# Tuning a minibinder against a cupin barrel protein

The starting design is a helical minibinder of 85 residues, and its target is a Cupin 2 conserved barrel domain-containing protein from the Terrabacteria group.

Target sequence: MHSNEQAMPIAMQQDEFVSRQSQWGTMTVAFERAPSGMDSRPLFEGLPGDSCQCPHWGYVISGRMRVIYADHEETVSAGEAYYLAPGHNIVCEEAGELVEFSPQGEYQKTMQAVAAKVAGGV

Starting binder: SEEEERREYRKVRKVMRKMDKEFQKNGGDVEKAKKSAKKLLKKAEKNADTKAGRILAKYAKILIKLADKGNSLLFSLLLNYGLPK

Computed backbone of the complex, before any changes:
């Protein structure tokens, strides 16, 4: 099984941010585009560690992102593969595109936690 | 019963996923999304004697607020992940 960005349905979008996703076995596969300055921290505020607990494996096709942990930060640039451990946040430093793989169960649990915050937070 | 409750949640999930597909097809247009959420609310309130109708009314109200704020990302997240599996 194989795919590309254009073949995957849009799962989420806001302004220039687009996430196109499919379910492959036990993994969520995503092609994502993000504008410079997009920041995940508001999304996860109030959740455990104020951060994303879903692990991600991926590859940056273009652009650059800053990965923020409680005690350190790192930068992932175009042409690099990455692993994002639980407890991360992301800031898009340079607009770009990536492909990302996440365990379906952990991804769903994380997104359900965000949705519950939104539903309960008014 | 537990089986009936699971059936009701499946009905709600189908409706919310259908709404999300339309939302993405419309390019995340928050004005069209607001109109769709308002229609959902009216329909759900007419069926408030069912659990599915009560759940849909609750979420439709939140979806209207999200659309008013231009919050396309959270609108979609609620539709896809707002219910327990």
């Amino acid at each position: 099984m194989h795919s590309n960005e254009q073949a995957m349905p849009i799962a989420m979008q806001q302004d220039e941010f687009v996430s196109r996703q499919s379910q492959w076995g036990t993994m969520t596969v995503a092609f994502e585009r993000a504008p410079s300055g997009m920041d995940s921290r508001p999304l996860f505020e109030g959740l455990p560690g104020d951060s994303c607990q879903c692990p991600h494996w991926g590859y940056v096709i273009s652009g650059r992102m800053r990965v923020i942990y409680a005690d350190h930060e790192e930068t992932v640039s175009a042409g690099e593969a990455y692993y994002l451990a639980p407890g991360h946040n992301i800031v898009c430093e340079e607009a770009g595109e990536l492909v990302e793989f996440s365990p379906q169960g952990e991804y769903q649990k994380t997104m359900q936690a965000v949705a519950a915050k939104v539903a309960g937070g008014v | 019963s537990e089986e009936e409750e699971r059936r009701e949640y499946r009905k709600v999930r189908k409706v919310m996923r259908k709404m999300d597909k339309e939302f993405q097809k419309n390019g995340g247009d928050v004005e069209k999304a607001k109109k769709s959420a308002k229609k959902l609310l009216k329909k759900a309130e007419k069926n408030a004697d069912t659990k599915a109708g009560r759940i849909l009314a609750k979420y439709a109200k939140i979806l209207i607020k999200l659309a008013d704020k231009g919050n396309s990302l959270l609108f979609s997240l609620l539709l896809n992940y707002g219910l327990p599996k």

The binder's fourth helix spans two parts of the target: L73 and L77 meet strand residue M12, while L74, L77 and Y81 lie against the helix running through Y107, M111 and V118. From the binder's third helix, I62 and L66 reach target A119 and V118, and from its first, Q24 hydrogen-bonds to target Q13.

All structures and outcomes here are computed predictions, not measurements. Each mutant is built on and compared with the template, the best design so far. Substitutions always refer to the binder.

## 1. L74I

L74, in the fourth helix, rests against target V118. What happens when its isomer isoleucine takes over?

Result: The modelled interaction gets weaker. I74 still meets V118, but binder G70 loses its backbone hydrogen bond to target Q14. Branching closer to the backbone may disturb the local fit.

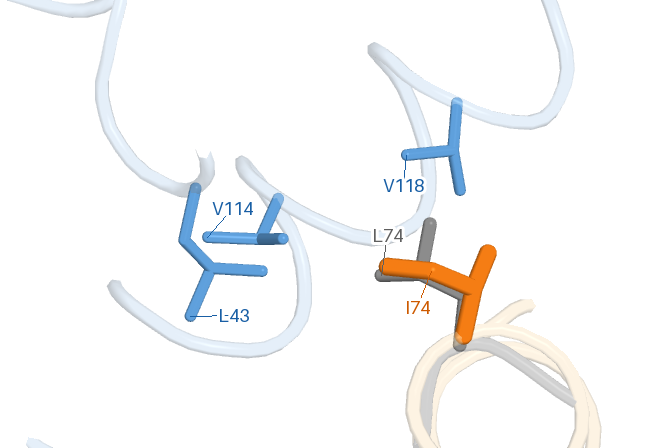
L74I near target L43, V114 and V118, with the old side chain gray, the new one orange and target residues blue. Dashes in these pictures mark polar contacts in a single prediction; the text follows the consensus of the predictions, so the two can differ.

## 2. Y81V

Y81, late in the fourth helix, lies across target Y107, Q108, M111 and Q112. How does a small valine compare?

Result: The predicted effect is strongly negative. V81 keeps M111 and Q112 but loses Y107 and Q108, probably because it is too short to cover the patch.

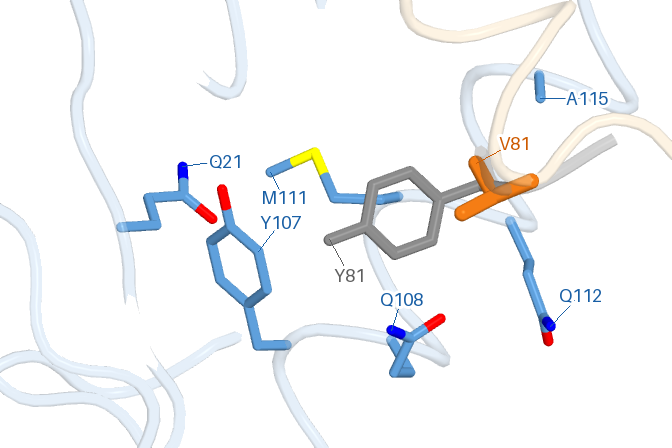
Y81V with target Y107, Q108, M111 and Q112.

## 3. Y81L

Leucine is longer than valine. What does it do in place of Y81, on the same target patch?

Result: Again the modelled interaction is much weaker than the template's. L81 also reaches only M111 and Q112, suggesting that greasiness alone cannot replace tyrosine's broad ring and hydroxyl.

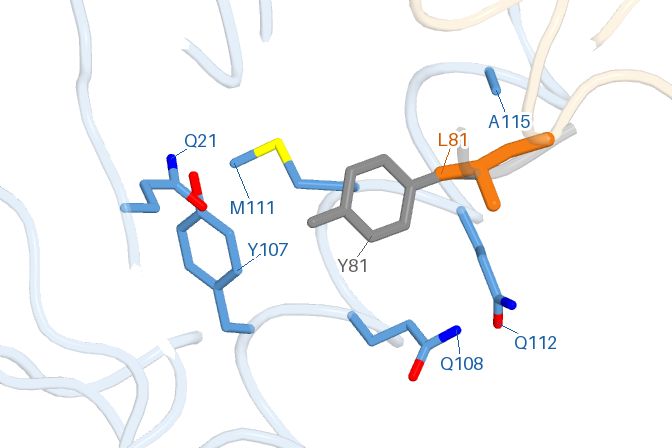
Y81L with target Y107, Q108, M111 and Q112.

## 4. G82V

G82, in the loop after the fourth helix, grazes target A115. What follows from giving it a side chain?

Result: The modelled interaction gets stronger, and this mutant becomes the template. V82 brushes target A115 and A119. These contacts are light, but valine may cover a little exposed nonpolar surface or steady the loop.

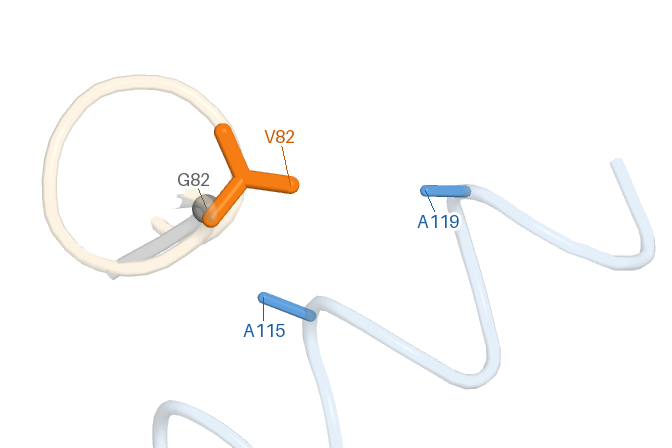
G82V beside target A115 and A119.

## 5. Q24R+G28D+L66T

Q24 touches target I10 and hydrogen-bonds to Q13, loop residue G28 skims Q13, and L66 leans on V118. How do two charges and a threonine fare?

Result: The predicted effect is large and negative. None of the new residues holds a steady contact, and the binder shifts. Binder L74 and S76 find new partners, but G70 and L73 lose their backbone hydrogen bonds to target Q14. No single substitution can be blamed.

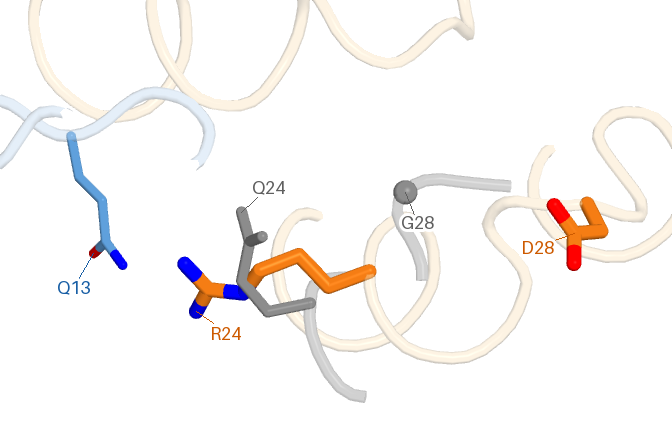
Q24R and G28D near target Q13, with the old binder laid onto the new pose.

## 6. S72T

S72, at the start of the fourth helix, hydrogen-bonds to the backbone of target Q13. What does an extra methyl group do?

Result: The modelled interaction weakens greatly. T72 keeps the bond, while binder S76 switches its own from target A11 to Q13 and binder N80 picks up A11. The methyl may be awkward beside the strand, though the contacts do not explain so large a drop.

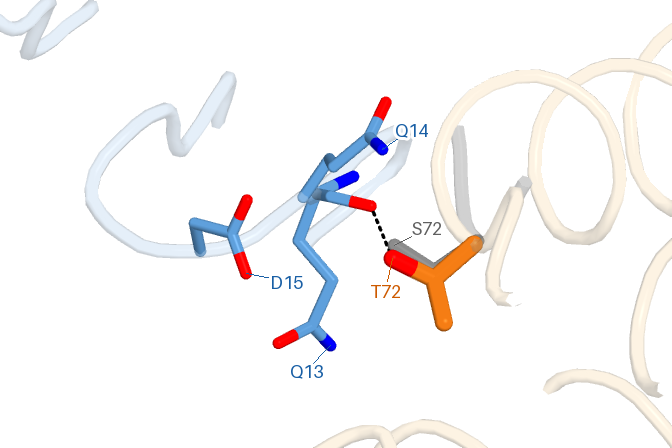
S72T beside target Q13, Q14 and D15.

## 7. K65Q+S76T+L78I

K65, in the third helix, has no lasting target contact. In the fourth, S76 hydrogen-bonds to the backbone of target A11 and L78 touches A119. What is their combined effect when replaced?

Result: The predicted effect is positive, and all three substitutions join G82V in the template. Q65 stays off the target, T76 trades the hydrogen bond for contact with M12, and I78 spreads over A115, V118 and A119. Wider nonpolar contact plausibly outweighs the lost bonds, including one from binder L83 to target Q112, but individual contributions cannot be separated.

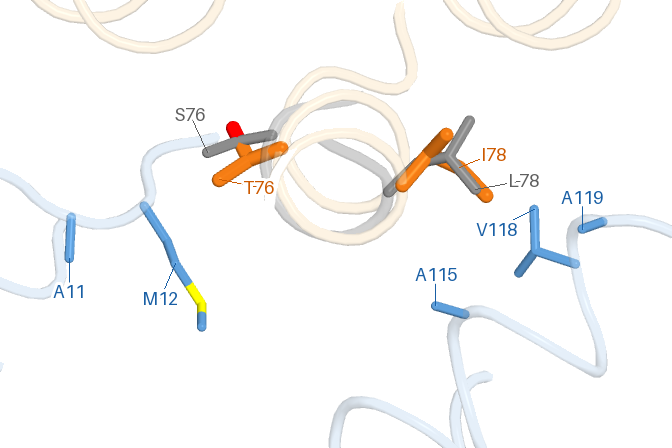
L78I and S76T with target A11, M12, A115, V118 and A119.

## 8. Y59S+G70A+S72G

Y59, in the third helix, grazes target A119, and loop residue G70 grazes Q14. S72 touches Q14 and bonds to the backbone of Q13. How does the binder respond to these substitutions?

Result: The modelled interaction becomes far weaker. S59 and A70 make no steady contact, and G72 only brushes Q13. The pose shifts, with binder Q24 leaving target Q13 for P9 and I10. Losing the serine hydroxyl may contribute, but this mutant does not isolate it.

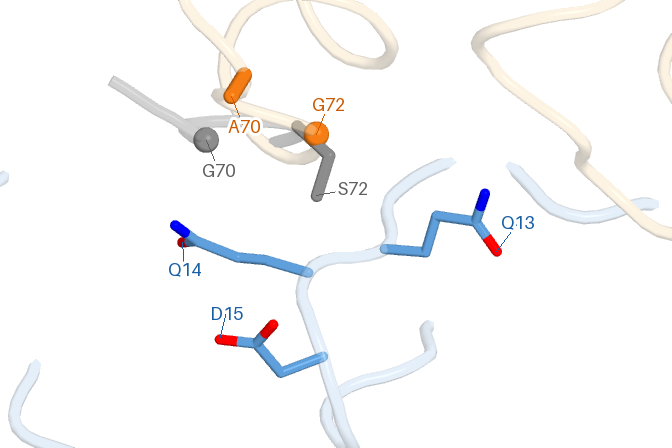
S72G and G70A near target Q13, Q14 and D15.

## 9. V82F

V82 now sits against target A115. What happens with an aromatic ring here?

Result: The predicted effect is sharply negative. F82 finds no stable contact, binder I78 loses target A119, and binder Q24 lets go of Q13. With valine favored over both glycine and phenylalanine, the position seems to suit moderate bulk.

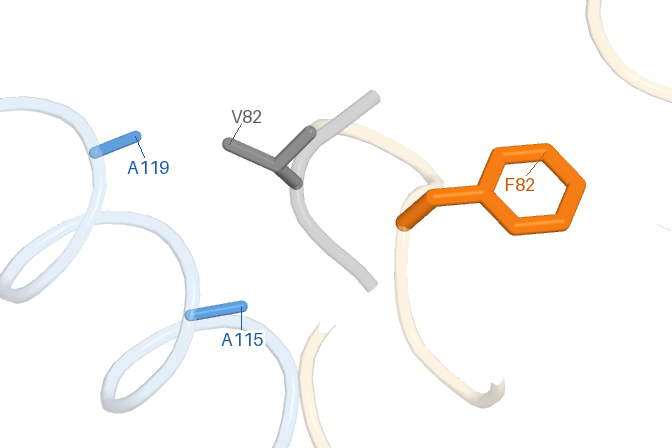
V82F beside target A115 and A119.

## 10. F23Y

F23, in the first helix, makes only glancing contact with target Q13. What does adding a hydroxyl do?

Result: The modelled interaction gets much weaker. Y23 skims target I10 and Q13, while far away binder I78 loses target A115 and binder K85 no longer rests against Q108. The local contacts offer no clear explanation.

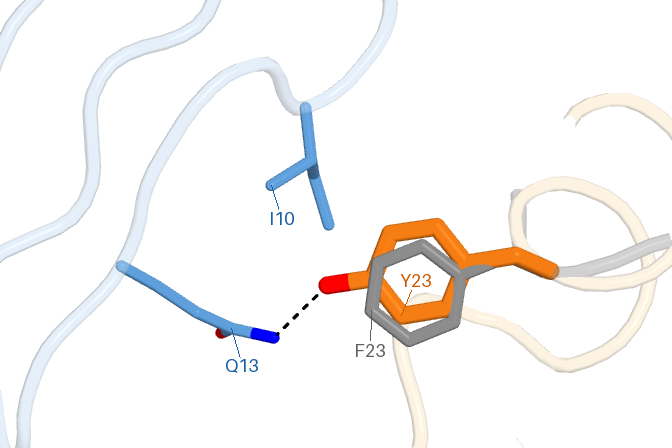
F23Y near target I10 and Q13, with the old binder laid onto the new pose.

## 11. I78N+Y81H+K85D

I78 covers target A115, V118 and A119, Y81 meets Q108, M111 and Q112, and terminal K85 hydrogen-bonds to Q108. How does this end of the binder fare with two polar replacements and a charge reversal?

Result: The predicted effect is severely negative, and the binder can no longer be placed reliably. Reduced nonpolar cover of the target helix is a likely cause, though each substitution's share is unknown.

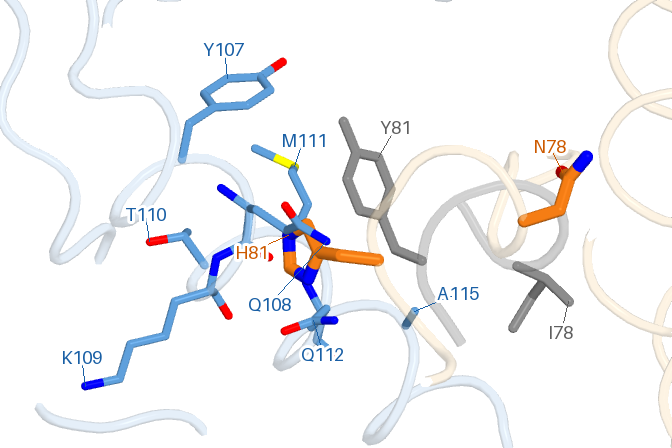
Y81H and I78N near target Y107, Q108, M111, Q112 and A115, with the mutant laid onto the template's pose.

## 12. L74V

L74 still rests against target V118. How does the shorter valine compare?

Result: The modelled interaction is far weaker. V74 leaves V118 and only grazes target A11. Binder L73 loses its backbone bond to target Q14, and binder L77 slides from M111 and V114 to A115. Valine and isoleucine both branch next to the backbone, so leucine's shape probably matters here.

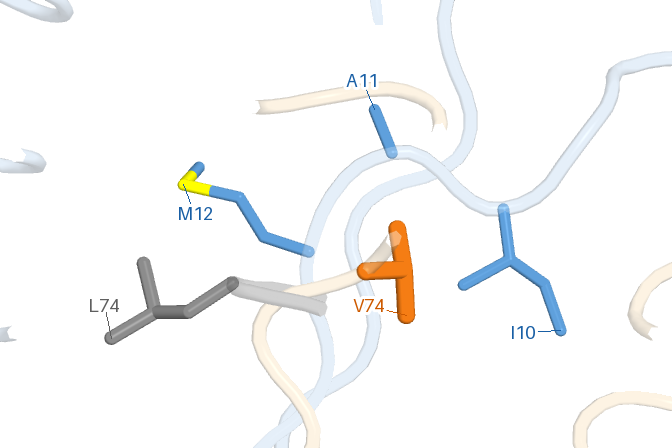
L74V near target I10, A11 and M12, with the old binder laid onto the new pose.

## 13. L66R

L66 meets target V118 from the third helix. What does a long, charged side chain do there?

Result: The predicted effect is heavily negative. R66 hardly reaches V118, binder L77 loses target M111, and binder Q24 moves from Q13 toward P9 and I10. A nonpolar valine is probably a poor partner for arginine.

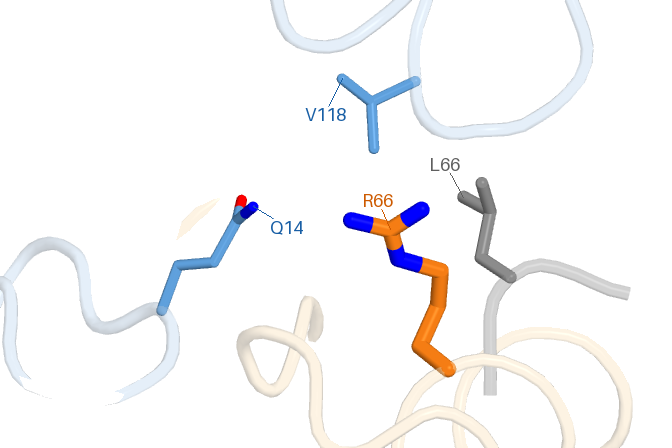
L66R with target Q14 and V118.

## 14. Q24N

Q24 hydrogen-bonds to target Q13 through both its backbone and its side chain. What if its amide sits on a shorter arm?

Result: The modelled interaction weakens. N24 still bonds to Q13 and adds contact with target I10, including a backbone hydrogen bond, but its own backbone bond to Q13 is gone. Glutamine's length may allow the better geometry.

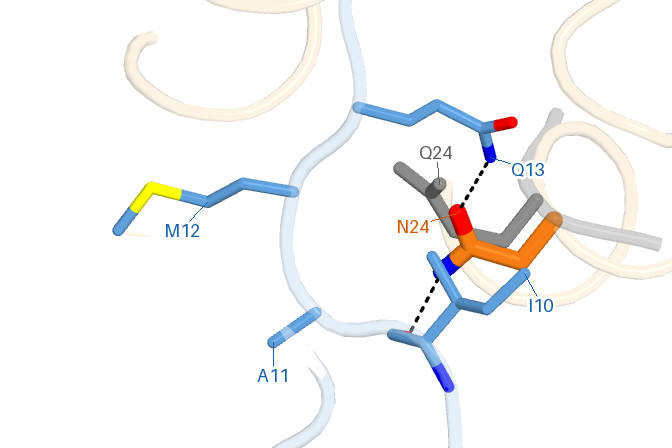
Q24N with target I10, A11, M12 and Q13.

## 15. G70L

G70, in the loop before the fourth helix, lightly touches target Q14. What follows from placing leucine here?

Result: The predicted effect is very negative. L70 holds no target contact and the pose shifts, pulling binder Q24 from target Q13 and binder I62 from A119. The mutant containing G70A also shifted, so this turn may need glycine's backbone freedom.

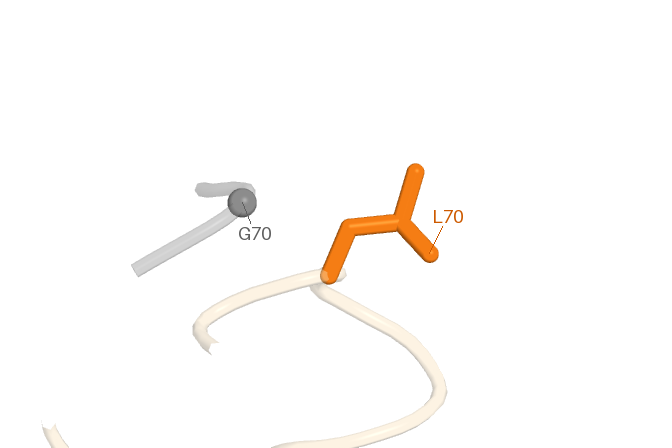
G70L, with no target residue close enough to be drawn.

## 16. L77N

L77, midway along the fourth helix, nestles among target M12, M111 and V114. How does asparagine, similar in size but polar, compare?

Result: The modelled interaction gets drastically weaker, and no trustworthy pose emerges. An amide among these nonpolar side chains would probably shed water without finding hydrogen-bond partners.

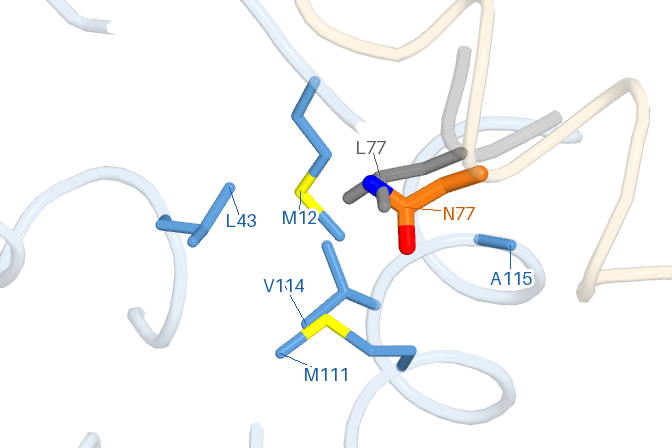
L77N near target M12, M111 and V114, with the mutant laid onto the template's pose.

## What this target wants

The best design is mutant 7, carrying K65Q+S76T+L78I+G82V. Its modelled interaction is far stronger than the starting design's, and its interface is predicted with confidence.

Final binder: SEEEERREYRKVRKVMRKMDKEFQKNGGDVEKAKKSAKKLLKKAEKNADTKAGRILAKYAKILIQLADKGNSLLFTLILNYVLPK

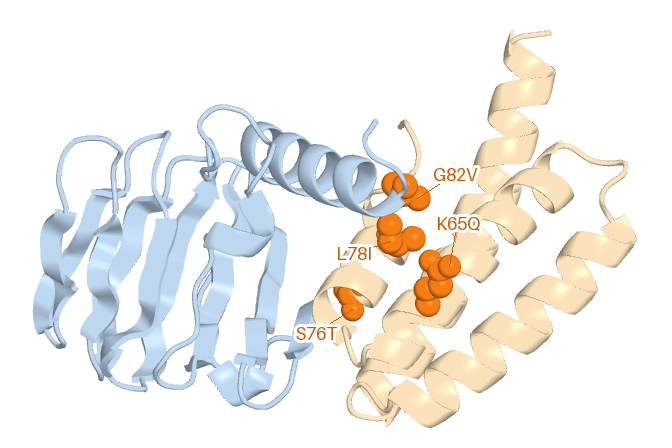
The final complex, with the target pale blue, the binder pale orange and side chains that differ from the start as orange spheres.

The predictions favor nonpolar cover of target M12 and the helix face from M111 to A119. Binder L77 bridges the two, L66 and L74 meet V118, and Y81 lays a broad ring against Q108, M111 and Q112. A medium-sized valine suits binder position 82, while T76 and I78 are supported only as a group with Q65. Binder I62 and L73 also contribute contacts but were never varied.

Along the target strand, the predictions favor well-placed hydrogen bonds: binder Q24 and S72 to Q13, and the L73 backbone to Q14. They also favor keeping binder F23 and G70, although both contact the target only lightly.

They disfavor polar or charged side chains at binder positions 66 and 77, small aliphatic ones at 81, a bulky ring at 82, and branching next to the backbone at 72 and 74. Even conservative substitutions can weaken the modelled interaction, so shape appears to count as much as chemical class.